Target, outer membrane protein TolC from Leptospira ryugenii (possibly a single domain): MKIDEALQIMQSSLDSLKESEVIKVSIKVTPELVLLGKGSPFDSLGFVTLMTEMEDRMSRLTGQDIFFNIMEVSNFNIDNPFLSAQAFGEYMISLV

Starting antibody Fv: VH: EVQLQESGPSLVKPSQTLSLTCSVTGDSVTSHGRSWIRKFPGNKLEYMGYISSDGGTYYHPSLKSRISITRDTSKNQYYLQLNSVTTEDTATYYCARVPAYYWGQGTSVTVSS VL: DIVLTQSPATLSVTPGDSVSLSCRASQSSVGYYHWYQQKSHESPRLLIKYVINRISGIPSRFSGSGSGTDFTLSINSVETEDFGMYFCQQAYYPPFTFGGGTKLEIK

Modelled complex:
């Protein structure tokens, strides 16, 4: 899996969240999009729903049961949490 | 199919080191975080710690001074060492992938003189 | 540490009853709350991830709900295979913690 494919999975997941009205506005995935932390457009419900949508898409793609652990994302610090789409996309690639 | 299997002694004397092995099949030990979880008599679960896919470790603060989680990628195994055990460490020990969708069958360890 | 308090400690029911198991967190967190079932002589089994999301292969009679600090596992029409221990877990802020468990037993 390439980074562009990982970001497309994120985009498809966000489009689904908008369609179901879990988020109120359409959000474009860029490498700099903040998924969690300062500058994130997501509340707690939005964040965990996004994680679930991406897990489901990854599981269908790989034929495995995919569960994310954000503690596995490189340089993630729980005391000052921050996840960019780029960093999370690289983490997604490492799971396949 | 992903499988995890614990192995090690069922009886350990107080003050000794408890050493357990988790053998992983169906994926690489480095593909996900790998954890140790124990269940005490009375059905209380404790998340002891884990080793991340890149080798970083996290330990429960109450165990930090005496726990070590390591791995051997060539054997596809990871390990628990718990130093200076007491009878309060008597439990069933599980290895589990992080997050804990896949669990081993568990191994019962009694700490007794 | 986030302490998870499960209630009741024991729930005695007849097959066919519908039940709710409570899990209360000592502080608010991101929605990384999971539910596990553990039957006698078995390893724990993940039932529900992220408060509400049932794991593939788990019967539809199991459902999760809740927000903030209060979370519920519901079982509609308990079947005989459902008896055992149920644990909630928070898996966002280390140390990751489990609730004390609810034993679901036959009346």
């Amino acid at each position: 899996m390439k980074i562009d494919e990982a970001l497309q999975i994120m985009q498809s997941s966000l489009d689904s969240l908008k369609e179901s009205e879990v988020i109120k506005v359409s959000i474009k995935v860029t490498p700099e999009l903040v998924l969690l932390g300062k500058g994130s457009p997501f509340d707690s419900l939005g964040f965990v729903t996004l994680m679930t949508e991406m897990e489901d898409r990854m599981s269908r793609l790989t034929g495995q049961d995919i569960f994310f652990n954000i503690m596995e994302v490189s340089n993630f610090n729980i005391d000052n949490p921050f996840l960019s789409a780029q960093a999370f996309g690289e983490y997604m690639i490492s799971l396949v | 199919e992903v499988q995890l299997q614990e192995s090690g002694p069922s009886l350990v004397k107080p003050s000794q080191t408890l050493s357990l092995t988790c053998s992983v099949t169906g994926d690489s030990v480095t593909s996900h975080g790998r954890s140790w979880i124990r269940k005490f008599p009375g059905n209380k679960l404790e998340y002891m710690g884990y080793i991340s896919s890149d080798g970083g470790t996290y330990y429960h603060p109450s165990l930090k001074s005496r726990i070590s989680i390591t791995r051997d990628t060539s054997k596809n195994q990871y390990y628990l060492q718990l130093n200076s055990v007491t009878t309060e460490d008597t439990a069933t020990y599980y290895c589990a992938r992080v997050p804990a969708y896949y669990w081993g069958q568990g191994t019962s360890v009694t700490v007794s003189s | 540490d986030i302490v998870l308090t499960q209630s009741p400690a024991t729930l005695s029911v007849t097959p066919g009853d519908s039940v709710s198991l409570s899990c209360r967190a000592s502080q608010s967190s991101v929605g990384y709350y999971h539910w596990y079932q553990q039957k006698s002589h078995e390893s724990p089994r993940l039932l529900i991830k992220y408060v509400i999301n049932r794991i593939s292969g788990i019967p539809s009679r199991f459902s999760g709900s809740g927000s903030g600090t209060d979370f519920t596992l519901s079982i509609n029409s308990v079947e005989t295979e459902d008896f055992g221990m149920y644990f909630c877990q928070q898996a966002y802020y280390p140390p990751f913690t489990f609730g004390g468990g609810t034993k679901l037993e036959i009346k």

The target site comprised a largely hydrophobic helical surface (F47, V48, M51, I70, M71), polar helix residues (S44, T52, E55, E72) and loops carrying L36, Q64 to N69, I78 and P81. Numbering is sequential along each chain, not by an antibody scheme. All structures and binding outcomes here were computed; none was measured. Each candidate was compared with the parent, the best design up to that point.

## Candidate 1

Light-chain V30Y + V51I + Y92F was predicted to bind more tightly and became the parent. In CDR-L1, Y30 lay against target L36, whereas valine had touched F47. In CDR-L3, F92 kept the tyrosine's contacts with target L36, I70 and I78 and added P81, suggesting that this nonpolar patch suited a ring without a hydroxyl. Position 51 made no lasting contact either way, and light-chain G31 lost its backbone hydrogen bond to target S44.

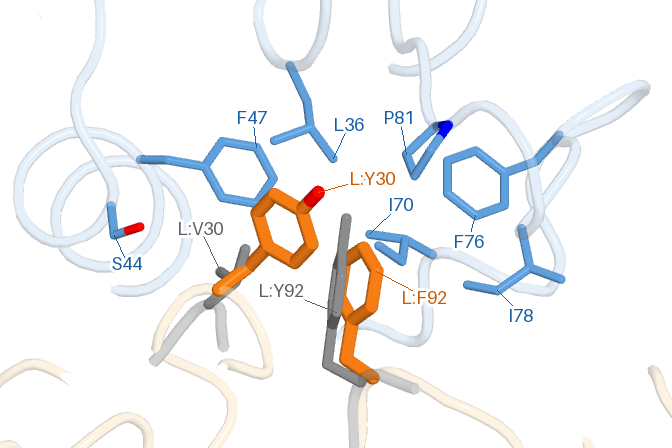
Light-chain Y92F and V30Y near target L36, F47, I70, I78 and P81, with old side chains gray, new ones orange and target residues blue. Each close-up shows one of several predicted models, with close polar atoms joined by dashes; the description keeps to bonds found in a majority of the models.

## Candidate 2

Heavy-chain P99Q with light-chain K49H + P94Y was predicted to bind far more weakly. In the parent, P99 had rested on target F67 and F68, P94 had touched M71, and framework K49 had formed a salt bridge with E55. The candidate could not be placed reliably, so no new contacts could explain the loss.

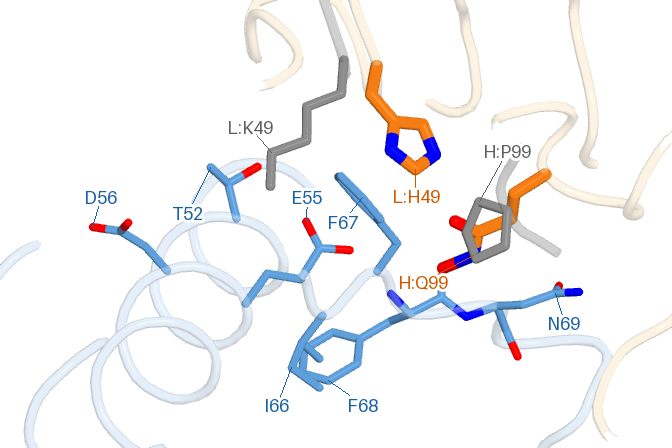
Light-chain K49H and heavy-chain P99Q with target E55, F67 and F68.

## Candidate 3

With heavy-chain H32R alone, predicted binding became far tighter, and the replacement was carried forward. The CDR-H1 histidine had only grazed target E72. Arginine hydrogen-bonded to target Q64, probably because its long side chain could deliver a donor to that loop.

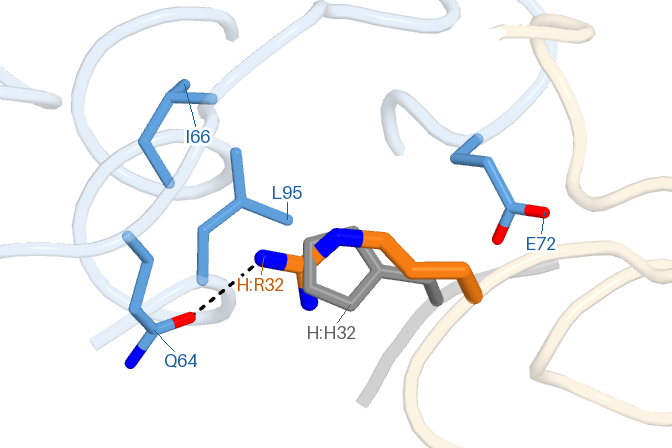
Heavy-chain H32R with target Q64, E72 and L95.

## Candidate 4

Light-chain Y30K + Y32F was predicted to bind more weakly and was dropped. Lysine gave up the tyrosine's packing on target L36 and merely brushed S44 and V48. F32 preserved the contacts with target F47, V48 and I70, making the lost ring at position 30 the likelier cause.

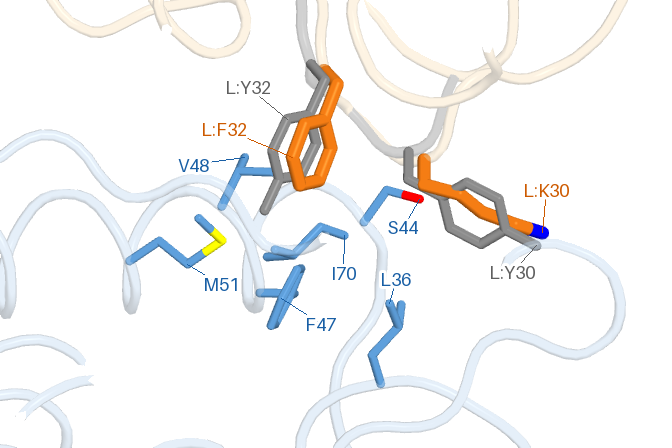
Light-chain Y32F and Y30K with target L36, F47, V48 and I70.

## Candidate 5

Heavy-chain S53K with light-chain K49F gave far weaker predicted binding. K53 leaned on target E72 without the serine's hydrogen bonds. F49, being uncharged, could not maintain the salt bridge to target E55, and it also left F67. Both replacements thus removed polar links to glutamates.

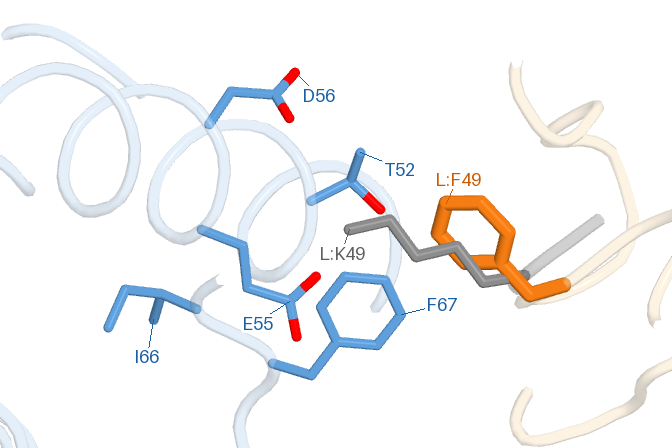
Light-chain K49F with target T52, E55 and F67.

## Candidate 6

Heavy-chain Y101H with light-chain H34W + Y50I was predicted to bind far more weakly. Y50 in CDR-L2 had covered target V48, M51, E55 and F67 and hydrogen-bonded to E55; the smaller, nonpolar isoleucine retained only V48. W34 lost the histidine's contact with target F67, while H101 touched F67 in place of D65.

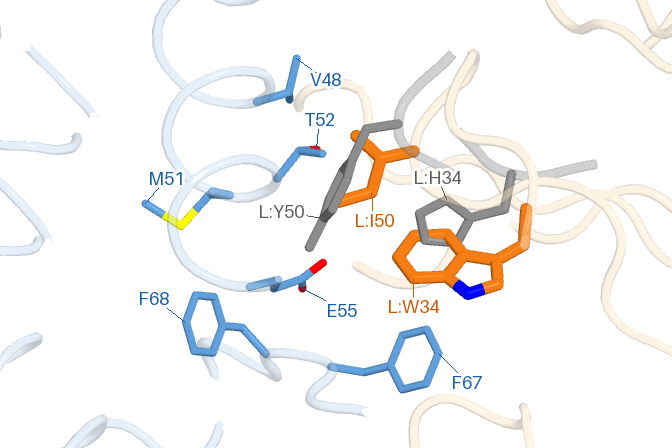
Light-chain Y50I and H34W with target V48, M51, E55 and F67.

## Candidate 7

Light-chain Y32F + N53S was predicted to bind more tightly, and both replacements entered the parent. F32 still sat on target F47, V48 and I70, a greasy surface that plausibly had no use for a hydroxyl. S53 kept the hydrogen bond to target T52 with less packing than asparagine. No contact was gained, so the improvement had no evident structural explanation.

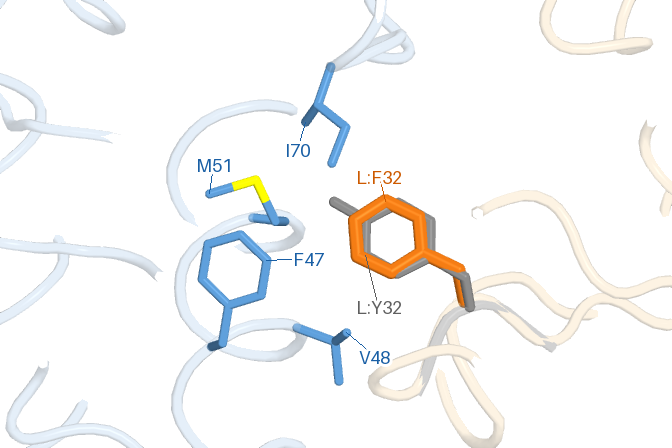
Light-chain Y32F with target F47, V48, M51 and I70.

## Candidate 8

The single replacement heavy-chain Y101W made predicted binding far weaker. Tryptophan lay on target F67 instead of D65, and nearby heavy-chain P99 lost F68 and N69. Histidine had shown the same shift, suggesting that tyrosine's particular shape and polarity, more than size alone, helped seat CDR-H3.

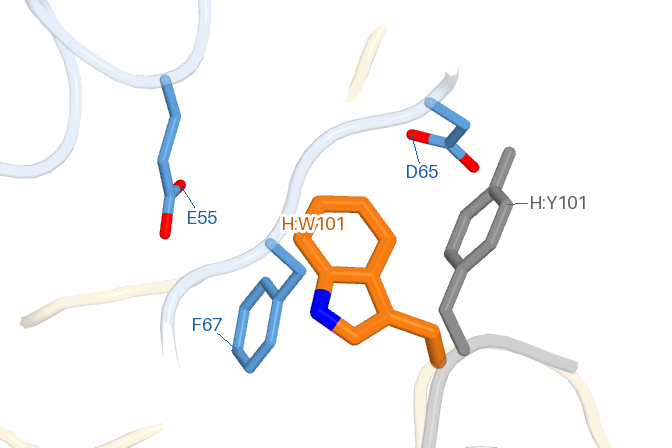
Heavy-chain Y101W with target D65 and F67.

## Candidate 9

Light-chain H34L + K49N was predicted to bind far more weakly. Leucine lost the histidine's contact with target F67, and the short, neutral asparagine scarcely reached E55 or F67, forfeiting the salt bridge. The heavy-chain R32 hydrogen bond to target Q64 also disappeared.

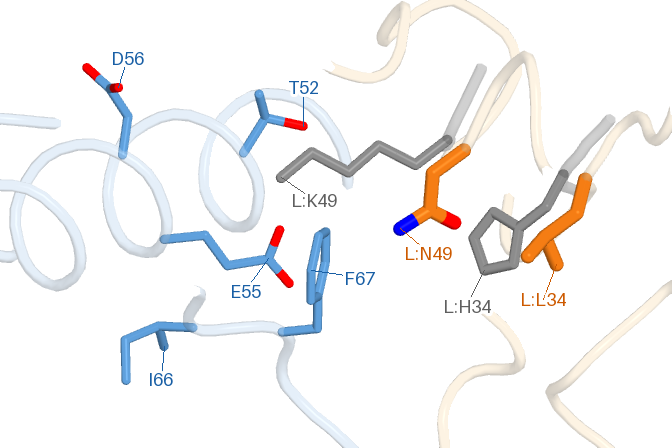
Light-chain K49N and H34L with target E55 and F67.

## Candidate 10

For light-chain G31W + Y93L + P94I, predicted binding was far weaker. Where glycine had hardly made contact, tryptophan spread over target L36, S44, F47 and V48 and hydrogen-bonded to S44. L93 still met target I78, but I94 lost the proline's contact with M71, as did heavy-chain Y58. The added bulk or the missing proline may have shifted the fit.

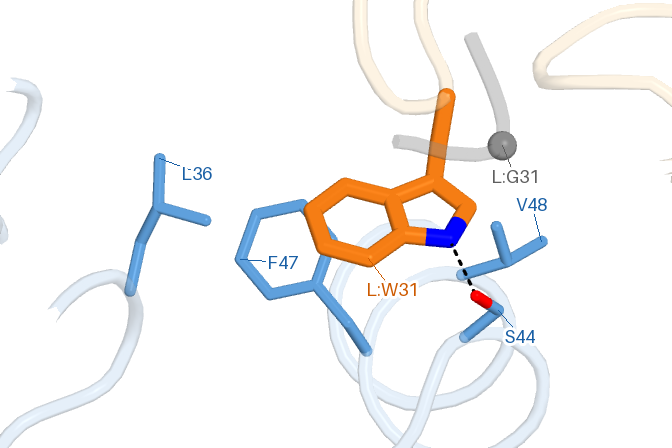
Light-chain G31W with target L36, S44, F47 and V48.

## Candidate 11

Heavy-chain S52N with light-chain Y93T left predicted binding about the same, and the parent was retained. Asparagine fitted against target E72 more closely than serine, while threonine nearly lost the tyrosine's contact with I78. The two effects may have cancelled, or both may have been minor.

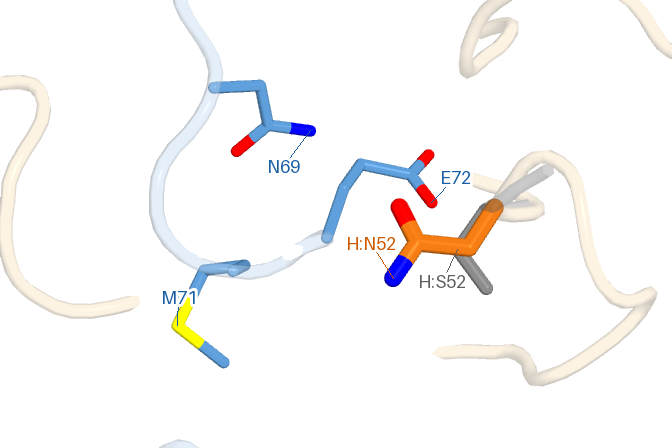
Heavy-chain S52N with target N69, M71 and E72.

## Candidate 12

Heavy-chain R32L with light-chain Y30F + F92Y was predicted to bind far more weakly. Leucine shared the arginine's packing on target L95 but could not hydrogen-bond to Q64. Both light-chain residues lost target L36, and Y92 also lost P81. F30 only skimmed target S44 and V48, hinting that a ring alone was insufficient there.

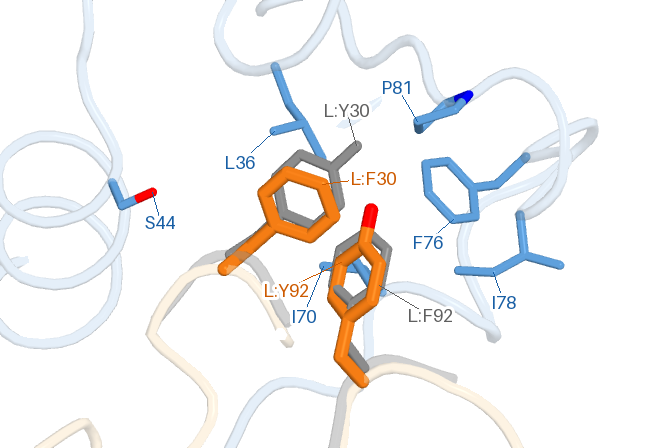
Light-chain F92Y and Y30F with target L36, I70, I78 and P81.

## Candidate 13

Heavy-chain G33E + Y101N weakened predicted binding. Glutamate added a hydrogen bond to target N69, but introduced negative charge where glycine had bordered E72, and heavy-chain S53 lost its backbone hydrogen bond to that residue. N101 repeated the shift from target D65 to F67, with heavy-chain P99 again losing F68 and N69.

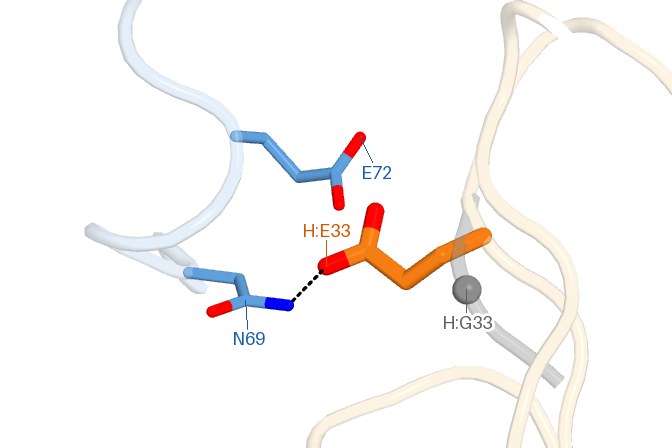
Heavy-chain G33E with target N69 and E72.

## Candidate 14

Heavy-chain S53R + P99A was predicted to bind more weakly. Arginine traded the serine's backbone hydrogen bond for a salt bridge to target E72 and hydrogen bonds to S94. Alanine kept target F67 but lost F68 and N69, so losing the rigid proline ring may have outweighed the new polar contacts.

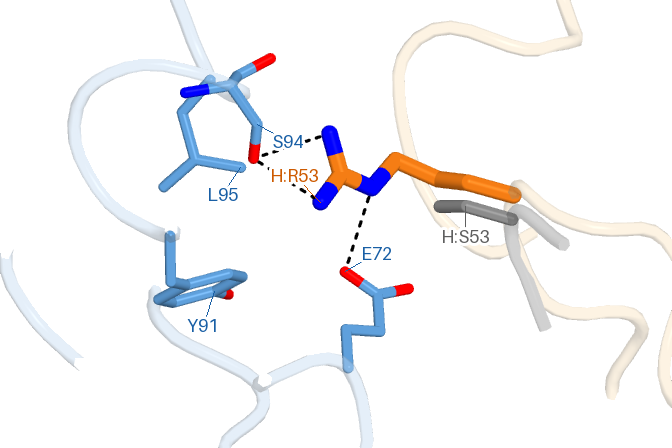
Heavy-chain S53R with target E72 and S94.

## Candidate 15

With heavy-chain R32K + Y50V + Y58F, predicted binding was far weaker. Lysine kept the charge but missed target Q64 and only brushed L95, suggesting that arginine's reach and hydrogen-bonding geometry mattered. In CDR-H2, V50 lost faint contacts with target N69 and M71, and F58 no longer rested on M71.

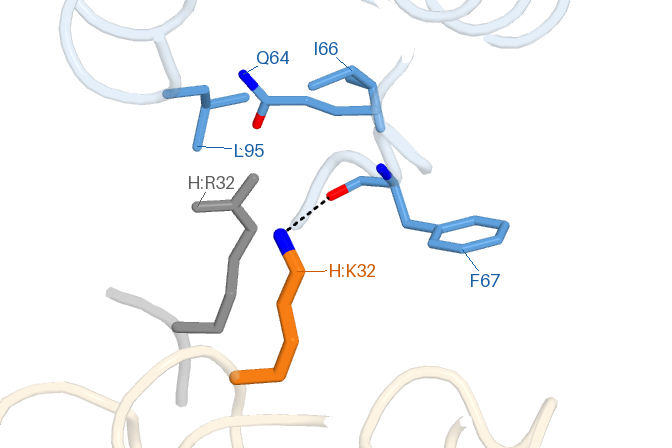
Heavy-chain R32K with target Q64, F67 and L95.

## The resulting design

Candidate 7 was the best overall, with a confidently modelled interface, and was predicted to bind far more tightly than the start. It carried heavy-chain H32R and light-chain V30Y + Y32F + V51I + N53S + Y92F.

Final sequences: VH: EVQLQESGPSLVKPSQTLSLTCSVTGDSVTSRGRSWIRKFPGNKLEYMGYISSDGGTYYHPSLKSRISITRDTSKNQYYLQLNSVTTEDTATYYCARVPAYYWGQGTSVTVSS VL: DIVLTQSPATLSVTPGDSVSLSCRASQSSYGFYHWYQQKSHESPRLLIKYIISRISGIPSRFSGSGSGTDFTLSINSVETEDFGMYFCQQAFYPPFTFGGGTKLEIK

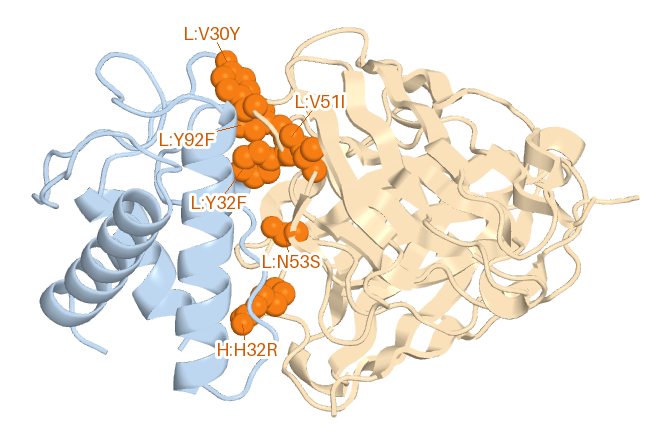
The final complex, with the target pale blue, the binder pale orange and side chains that differ from the start as orange spheres.

## What the predictions favored

The clearest preferences, each tested alone, were heavy-chain arginine at 32, reaching target Q64, and tyrosine at 101, against D65. Evidence from combined replacements favored light-chain aromatics on the hydrophobic surface: Y30 on target L36, F32 on F47, V48 and I70, and F92 on L36, I70, I78 and P81.

Around target E55 and F67, the predictions favored a positive light-chain K49, a hydrogen-bonding aromatic Y50, and H34. The best design also kept the compact heavy-chain P99 on target F67 to N69, a small heavy-chain S53 beside E72, and heavy-chain Y58 and light-chain P94 on M71.

The predictions argued against removing the salt bridge to target E55, replacing either proline, or pulling CDR-H3 away from target F68 and N69. Larger side chains that gained contacts while established ones were lost came with weaker predicted binding.